Scientist: The target is an HTH domain-containing protein from Bacteroides fragilis, or possibly one domain of it: MKTLDRIRKIVQLHKLIQTERTGSSKKLSFSLNLSQRTVQLYLDELRDMGAEVLYDQIRCTYYYKNRFDIEFHLSIVVEEKNK

The starting antibody Fv, numbered sequentially along each chain, is: VH: EVQLQESGPSLVKPSQTLSLTCSVTGDSSTLYRWSWIRKFPGNKLEYMGYIRFSGSTYYHPSLKSRISITRDTSKNQHYLQLSSVTTEDTATYYCANFRGEYWGEGTLVTVSA VL: DIVLTQSPATLSVTPGDSVSLSCRASQSVDLNVHWYQQKSHESPRLLIKYADELASGIPSRFSGSGSGTDFTLSINSVETEDFGMYFCQQRGSAPYTFGGGTKLEIK

Backbone model:
């Protein structure tokens, strides 16, 4: 499902930023199997959600300057039909 | 479409507080950070700071003691206050969204006795 | 603070010429450079996002390239409406900074 794939990649990107292990946009595009433009789009989507995402050239990583976290939860409820 | 317009006094005396309003019209529901930028005589641009939709702010360190950026979400307006101005604060002031896609027309503020 | 050095300061050309404007950052900013055009008595206009992505509504004669510390704005076949100031901005690290600008003028 394409929508779940997109959410999965944004969450993966988030975790890499949170742990400060992204590399540059070029490395991110390789790690996530995304174009560099899509990586920038997802960084902007995180920023729109309230993240302050910056780049540290010494550590070669994107990082959050503010406290920001994403928790993704999926629950599937199956109800039996009874008469 | 989104439109931005700065308003406020064009002349401010030294030691006073510069106060400007940015009014936003159009569908801005996807724009979450609002910036103030100024352009000095001689074409030097300075990014002053921004305010997020949440109300949290970022300020340029050199302005931190004198700057305040606030908002009124019900009026779709953002405000700049710069205290203790000097002639060095004479500039054209712009509001813009953080991504730089939309800019106001700019307003020249002259600081003079 | 990351310093952006733009060169040349002034570039005099005839319409139809192709030109390149340079922006050099004092530290790597990855792809986090935007380019703006500002004509007299107008607001800045976003031309290029993230080093090489053409902004909406911008003619294809504009292009950008670069990463890290060295960035280039290219104009293929300058038109009369292209004369004015061009600024680069880095957005990778706070404080966010602009270059000093390049003035593109008619020869």
């Amino acid at each position: 499902m394409k929508t779940l794939d997109r959410i999965r990649k944004i969450v993966q990107l988030h975790k890499l930023i949170q742990t400060e292990r992204t590399g540059s946009s070029k490395k991110l595009s390789f790690s996530l199997n995304l174009s560099q433009r899509t990586v920038q789009l997802y960084l902007d989507e995180l920023r729109d959600m309230g993240a302050e995402v910056l780049y540290d050239q010494i550590r070669c990583t994107y990082y959050y300057k503010n406290r920001f976290d994403i928790e993704f939860h999926l629950s599937i409820v199956v109800e039996e039909k009874n008469k | 479409e989104v439109q931005l317009q700065e308003s406020g006094p064009s002349l401010v005396k030294p030691s006073q507080t510069l106060s400007l309003t940015c009014s936003v019209t159009g569908d801005s529901s996807t724009l979450y950070r609002w910036s103030w930028i100024r352009k000095f005589p001689g074409n030097k641009l300075e990014y002053m700071g921004y305010i997020r939709f949440s109300g949290s702010t970022y300020y340029h360190p050199s302005l931190k003691s004198r700057i305040s950026i606030t908002r009124d979400t019900s009026k779709n307006q953002h405000y700049l206050q710069l205290s203790s101005v000097t002639t060095e604060d004479t500039a054209t002031y712009y509001c813009a969204n953080f991504r730089g896609e939309y800019w106001g027309e700019g307003t020249l503020v002259t600081v003079s006795a | 603070d990351i310093v952006l050095t733009q060169s040349p300061a002034t570039l005099s050309v005839t319409p139809g010429d192709s030109v390149s404007l340079s922006c050099r950052a004092s530290q790597s900013v990855d792809l986090n450079v935007h380019w703006y055009q500002q004509k007299s008595h107008e607001s800045p206009r976003l031309l290029i996002k993230y080093a090489d992505e053409l902004a909406s509504g911008i003619p294809s004669r504009f292009s950008g390239s670069g990463s890290g510390t060295d960035f280039t704005l290219s104009i293929n076949s300058v038109e009369t409406e292209d004369f004015g100031m061009y600024f680069c901005q880095q957005r990778g690290s706070a404080p966010y900074t602009f270059g000093g600008g390049t003035k593109l003028e008619i020869k």

Colleague: All structures and binding effects here are computed, and would need to be confirmed by experiment.

Scientist: The first candidate combines VL D52L and G92D. Asp52 only grazes target Arg37, while Gly92 makes a backbone-to-backbone hydrogen bond with target Tyr55. What happens?

Colleague: It comes out far behind in the prediction, with no reliable binding pose. A side chain at 92 may crowd that close backbone pairing, though either mutation could be responsible. The starting design remains our template, the best so far.

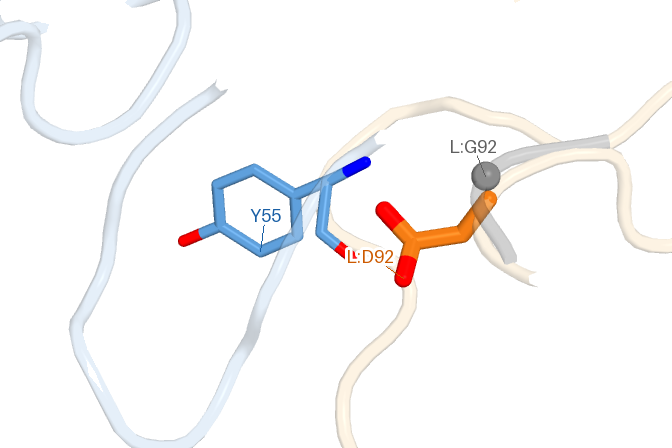
VL G92D near target Tyr55, overlaid on the template's pose, with the old side chain gray, the new one orange and target residues blue. Each close-up shows one of several predicted models, with close polar atoms joined by dashes; the text follows the consensus of the predictions, so the two can differ.

Scientist: What about VL Y50K? Tyr50 rests against target Gln40 and Asp44 and hydrogen-bonds to Asp44.

Colleague: That is predicted to be damaging, and the complex has no dependable arrangement. Lysine could in principle pair with Asp44, but a flexible chain probably cannot replace the ring's broad surface.

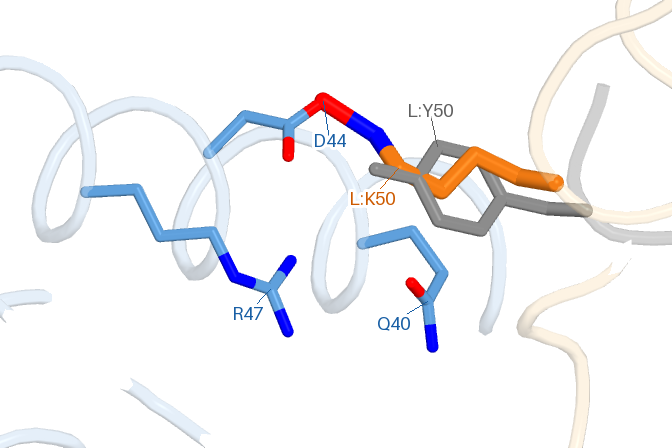
VL Y50K with target Gln40, Asp44 and Arg47.

Scientist: Next are VL D52Q and E53D. Asp52 brushes target Arg37, and Glu53 leans on it.

Colleague: This candidate comes out ahead in the prediction and becomes the template. Gln52 has no consistent target contact, while Asp53 packs against Arg37 and forms a salt bridge with it. The shorter acid may place its charge better, but the two mutations' effects cannot be separated.

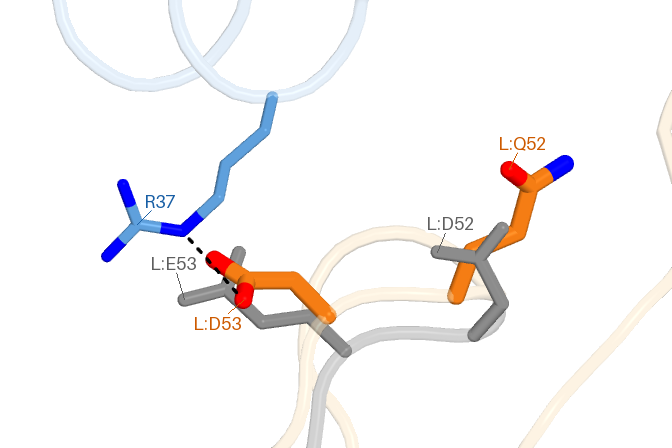
VL E53D and D52Q with target Arg37.

Scientist: And VH R33P? Arg33 hydrogen-bonds to the backbone of target Ala51, but sits near the like charge of target Arg47.

Colleague: It is predicted to be tolerated, with essentially no change. Proline makes no lasting target contact, so losing the hydrogen bond may offset relieving the repulsion. The template keeps Arg33.

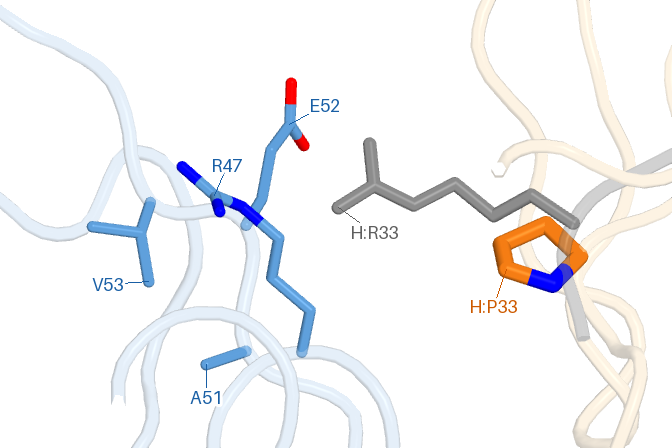
VH R33P with target Arg47, Ala51, Glu52 and Val53.

Scientist: Take VL S28G with A94V. Ser28 skims target Tyr55 and Gln57, and Ala94 has no regular partner.

Colleague: The pair comes out far ahead in the prediction, and both enter the template. Gly28 stays at the fringe, while Val94 now packs against target Leu54. Elsewhere, VH Arg52 gains a salt bridge to target Glu52, VH Arg33 no longer sits close to target Arg47, and VL Gln27 leaves target Gln57. Added hydrophobic contact is a plausible explanation, although glycine could also help the loop settle.

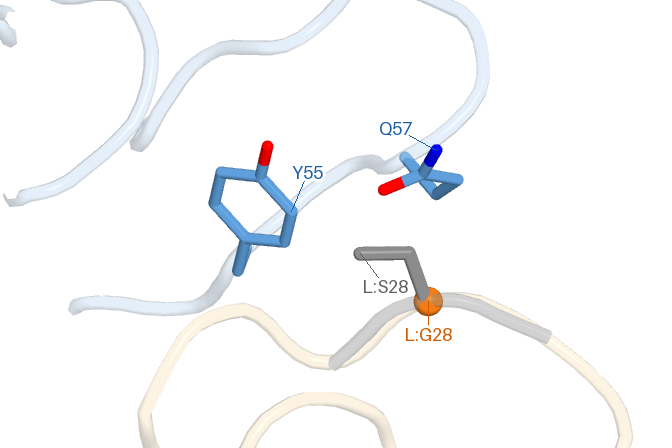
VL S28G with target Tyr55 and Gln57.

Scientist: How do VL D30Y and Y96F fare? Asp30 nestles among target Ser24, Ser25, Tyr55 and Tyr62, hydrogen-bonding to Tyr62 and to Ser25's side chain and backbone. Tyr96 contacts target Leu54.

Colleague: They are predicted to be severely damaging, leaving the binding position uncertain. A bulky ring seems ill suited to Asp30's compact polar site, though the hydroxyl lost at 96 could matter too.

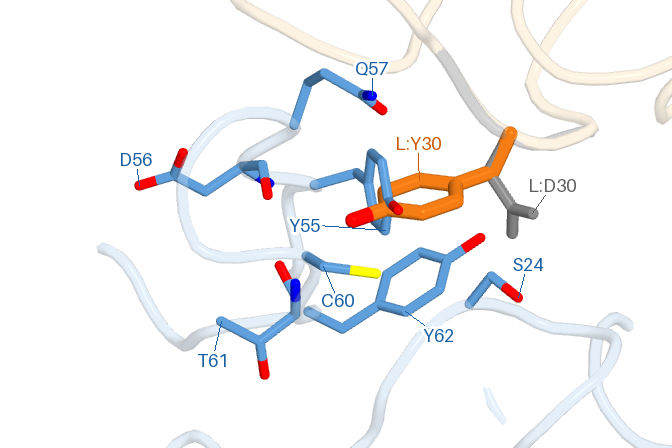
VL D30Y overlaid on the template's pose, near target Ser24, Tyr55, Gln57 and Tyr62.

Scientist: Suppose we pair VL G28P with G92L. Gly28 lightly touches target Tyr55 and Gln57, and Gly92 has its backbone bond to Tyr55.

Colleague: That falls far behind in the prediction, and no trustworthy pose emerges. Proline restricts the backbone and leucine adds bulk. Both candidates replacing Gly92 suffer, suggesting little room there, but each carries a second mutation.

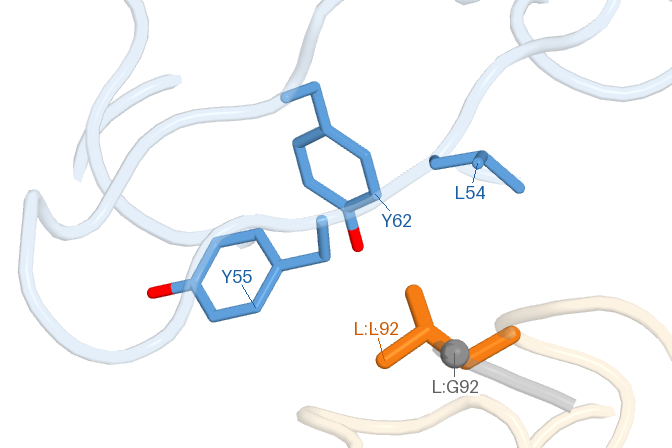
VL G92L with target Leu54, Tyr55 and Tyr62.

Scientist: What does VL Y50V do? In this template, Tyr50 lies against target Gln40 and Asp44 and hydrogen-bonds to Asp44 and Arg47.

Colleague: Valine comes out behind in the prediction. It retains only the Gln40 contact, which VL Leu31 now shares. It presumably lacks the reach and the hydroxyl to engage the other two residues on that helix.

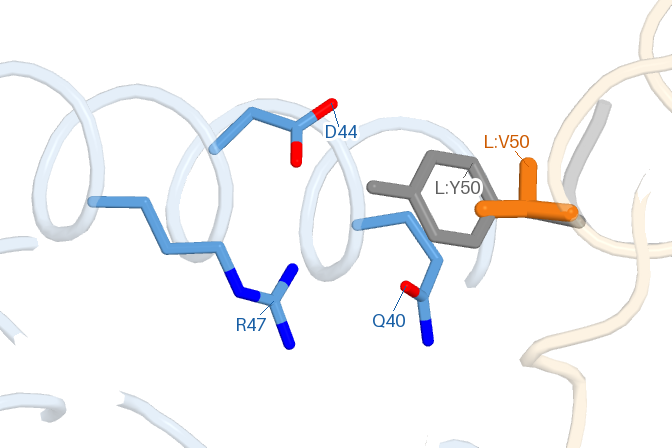
VL Y50V with target Gln40, Asp44 and Arg47.

Scientist: Now VL N32T with Y50P. Asn32 hydrogen-bonds to target Tyr62, and Tyr50 spans target Gln40, Asp44 and Arg47.

Colleague: The combination is predicted to be highly damaging. Thr32 merely grazes Gln40 and Tyr62, Pro50 keeps only Gln40, and VL Tyr96 loses target Leu54. New packing appears, including VH Arg33 on target Arg47 and VL Ala51 on target Arg37, but apparently cannot make up for the missing hydrogen bonds.

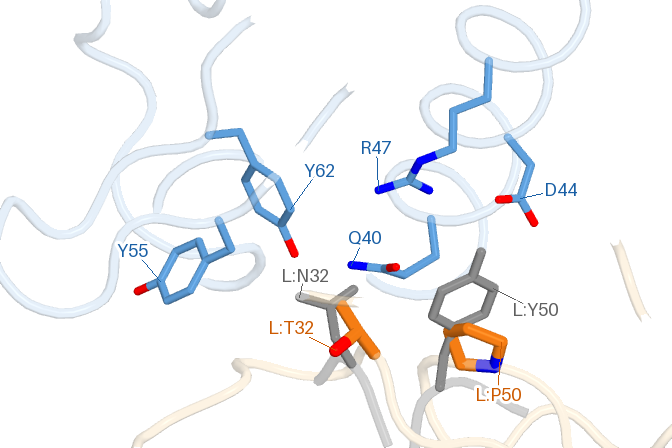
VL Y50P and N32T with target Gln40, Asp44, Arg47, Tyr55 and Tyr62.

Scientist: Consider VL D30P and D53N. Asp30 bonds to target Ser25 and Tyr62, while Asp53 at this point simply packs against target Arg37.

Colleague: This candidate lands far behind in the prediction, without a credible docking arrangement. Proline cannot supply Asp30's side-chain hydrogen bonds, and asparagine removes the charge beside Arg37. Either loss may contribute.

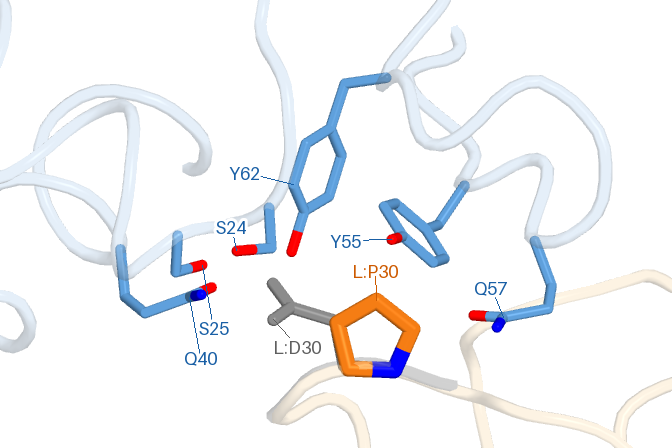
VL D30P overlaid on the template's pose, near target Ser24, Ser25, Tyr55 and Tyr62.

Scientist: What if the only mutation is VL N32D, at the asparagine that hydrogen-bonds to target Tyr62?

Colleague: Despite the similar shape, it is predicted to be very damaging. Asp32 forms a salt bridge with target Arg47, but the Tyr62 bond disappears. The site may need a neutral amide, which can donate hydrogen bonds as well as accept them.

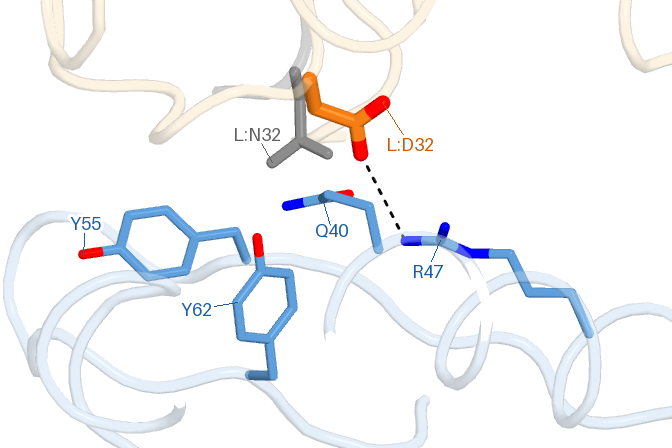
VL N32D with target Gln40, Arg47, Tyr55 and Tyr62.

Scientist: And VL D30T alone, where aspartate sits among target Ser24, Ser25, Tyr55 and Tyr62?

Colleague: The prediction puts it far behind, and the antibody's placement becomes unclear. This isolates position 30 as sensitive. Threonine is small and polar, but probably cannot reproduce aspartate's hydrogen-bond geometry.

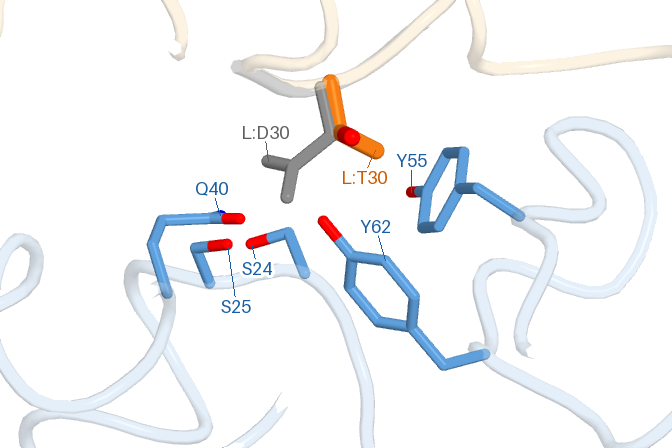
VL D30T overlaid on the template's pose, with target Ser24, Ser25, Gln40, Tyr55 and Tyr62.

Scientist: Another candidate joins VH R99V to VL D30T. Arg99 packs against target Asp44 and salt-bridges to Asp48, while Asp30 holds target Ser25 and Tyr62.

Colleague: Again the result is predicted to be severely damaging, with no convincing pose. Valine cannot form a salt bridge, but D30T does comparable harm by itself, so we learn little about Arg99.

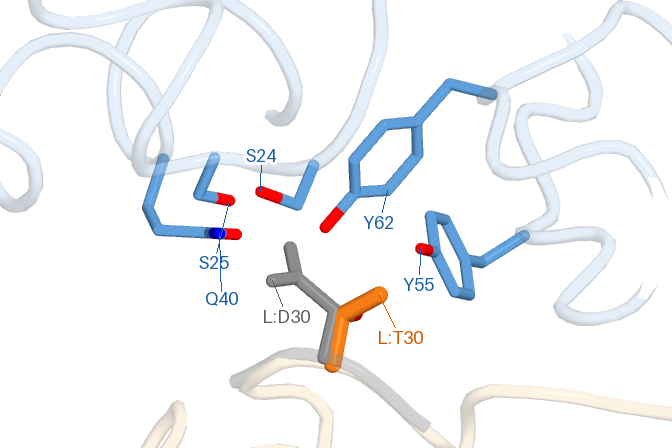
VL D30T from this pair, overlaid on the template's pose near target Ser24, Ser25, Tyr55 and Tyr62.

Scientist: How about VL D30E, lengthening the acid that bonds to target Ser25 and Tyr62 by one carbon?

Colleague: It comes out far behind in the prediction. Yet glutamate keeps all of aspartate's contacts, and target Glu52 gains a salt bridge from VH Arg33 and a hydrogen bond from VL Tyr96. Only VL Leu31's contact with target Gln36 goes. The contacts don't explain so large a drop; perhaps the extra length strains the fit.

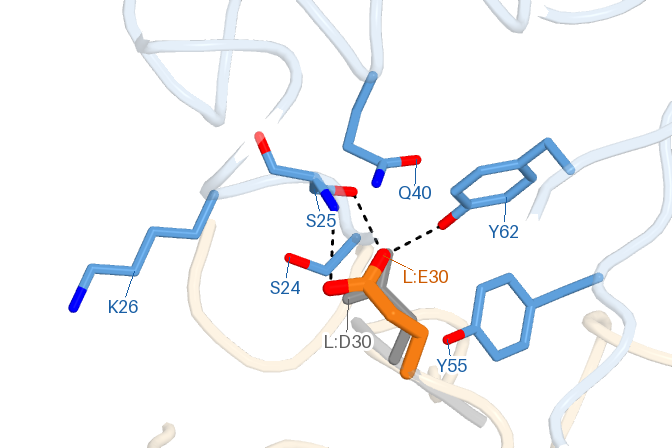
VL D30E with target Ser24, Ser25, Tyr55 and Tyr62.

Scientist: Next, VL L31I and Y50R. Leu31 touches target Ser25 and Gln36, and Tyr50 engages target Gln40, Asp44 and Arg47.

Colleague: Together they are predicted to be strongly damaging. Ile31 keeps Ser25 but trades Gln36 for Gln40. Arg50 contacts Gln40 and salt-bridges to Asp44, losing the Arg47 bond. As with lysine, positive charge seems a poor substitute for tyrosine, although isoleucine may share the blame.

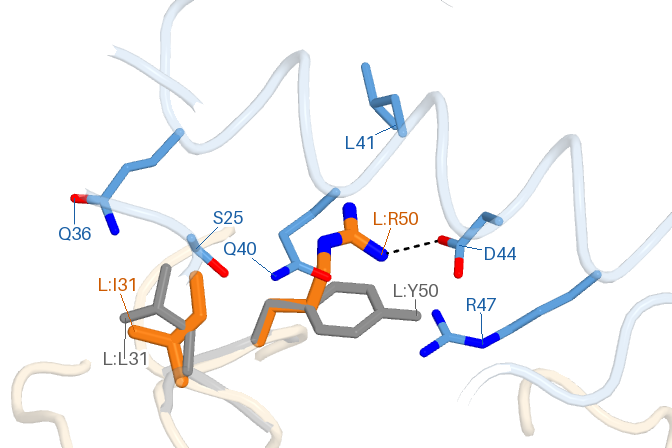
VL Y50R and L31I with target Ser25, Gln36, Gln40, Asp44 and Arg47.

Scientist: What about VH R52F? Arg52 packs against target Gly50, hydrogen-bonds to the Gly50 and Ala51 backbone, and salt-bridges to target Glu52.

Colleague: It is predicted to be advantageous and joins the template. Phe52 gives up the polar bonds and lies against target Asp48 and Gly50. VH Arg99 gains a hydrogen bond to target Asp44's backbone, and VL Val94 reaches target Lys65. Glycine leaves a surface that plausibly suits a flat ring, and the arginine's bonds may have been worth little if exposed to water.

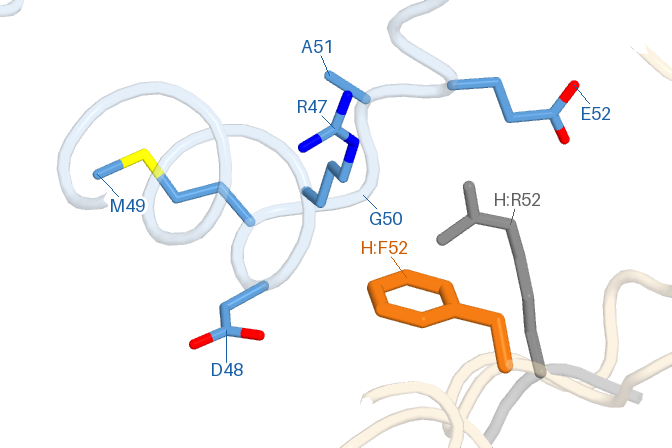
VH R52F with target Asp48, Gly50, Ala51 and Glu52.

Scientist: Then VH R99K with VL V94Y? Arg99 salt-bridges to target Asp44 and Asp48 and bonds to Asp44's backbone. Val94 touches target Leu54 and Lys65.

Colleague: These are predicted to be tolerated, finishing about level, so the template is unchanged. Lys99 still packs against Asp44 but bridges only to Asp48. Tyr94 keeps Leu54 and hydrogen-bonds to target Glu52, while VL Tyr96 loses Leu54. Gains and losses may cancel.

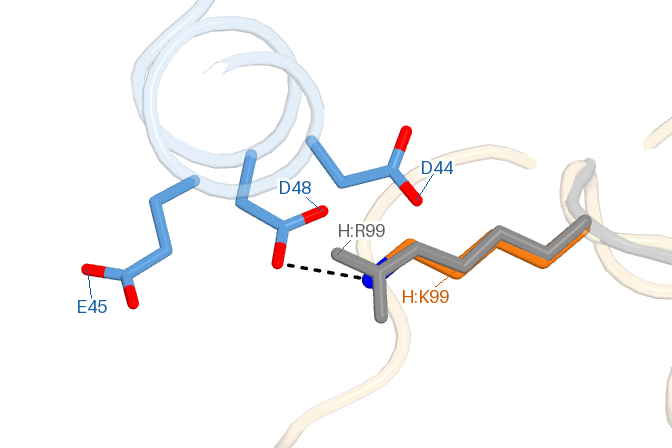
VH R99K with target Asp44, Glu45 and Asp48.

Scientist: And VH Y50E? That tyrosine makes only glancing contact with target Glu52.

Colleague: It comes out far behind in the prediction. Glu50 finds no stable partner. Although VL Asp53 regains its salt bridge to target Arg37, VH Phe52 loses target Asp48, and VH Arg33 and Arg99 lose bonds to the backbone of target Arg47 and Asp44, respectively. The new acid may repel Glu52, or the ring may have supported neighbouring binder residues.

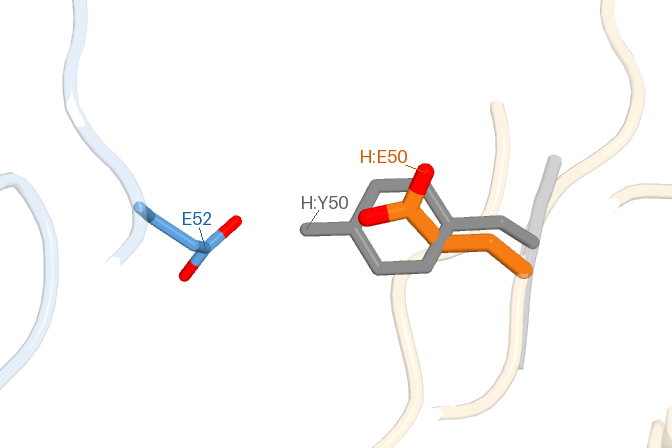
VH Y50E with target Glu52.

Scientist: Which design is best overall?

Colleague: The template carrying VH R52F and VL S28G, D52Q, E53D and A94V. It comes out far ahead of the start in the prediction, with a confidently modelled interface.

Its sequence is: VH: EVQLQESGPSLVKPSQTLSLTCSVTGDSSTLYRWSWIRKFPGNKLEYMGYIFFSGSTYYHPSLKSRISITRDTSKNQHYLQLSSVTTEDTATYYCANFRGEYWGEGTLVTVSA VL: DIVLTQSPATLSVTPGDSVSLSCRASQGVDLNVHWYQQKSHESPRLLIKYAQDLASGIPSRFSGSGSGTDFTLSINSVETEDFGMYFCQQRGSVPYTFGGGTKLEIK

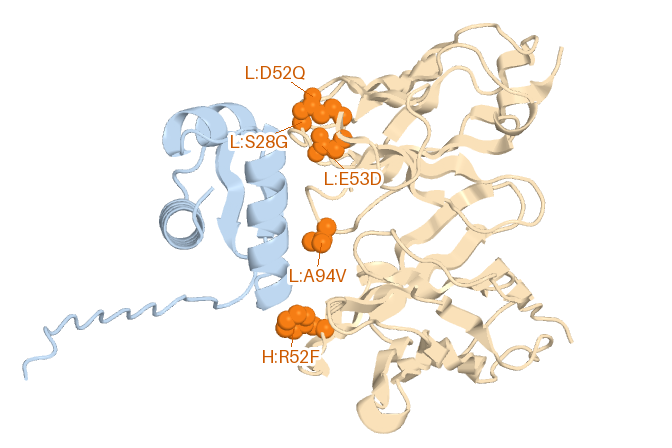
The whole final complex, with the target pale blue, the binder pale orange and side chains that differ from the start as orange spheres.

Scientist: So what does this target want from a binder?

Colleague: The predictions favor a precise polar fit around target Ser25 and Tyr62, supplied by VL Asp30 and Asn32. They also favor VL Tyr50 across target Gln40, Asp44 and Arg47, and probably glycine at VL 92 beside target Tyr55's backbone. The preferred design offers a positive residue at VH 99 to target Asp44 and Asp48, and a short acid at VL 53 to target Arg37, though neither is examined alone. Nonpolar packing completes it, with VH Phe52 over target Gly50 and VL Val94 and Tyr96 against target Leu54.

They argue against resizing VL Asp30, making VL 32 acidic, swapping VL Tyr50 for a small or basic residue, or putting glutamate at VH 50. A new salt bridge is no assurance of better predicted binding here, especially when it costs a well-placed hydrogen bond.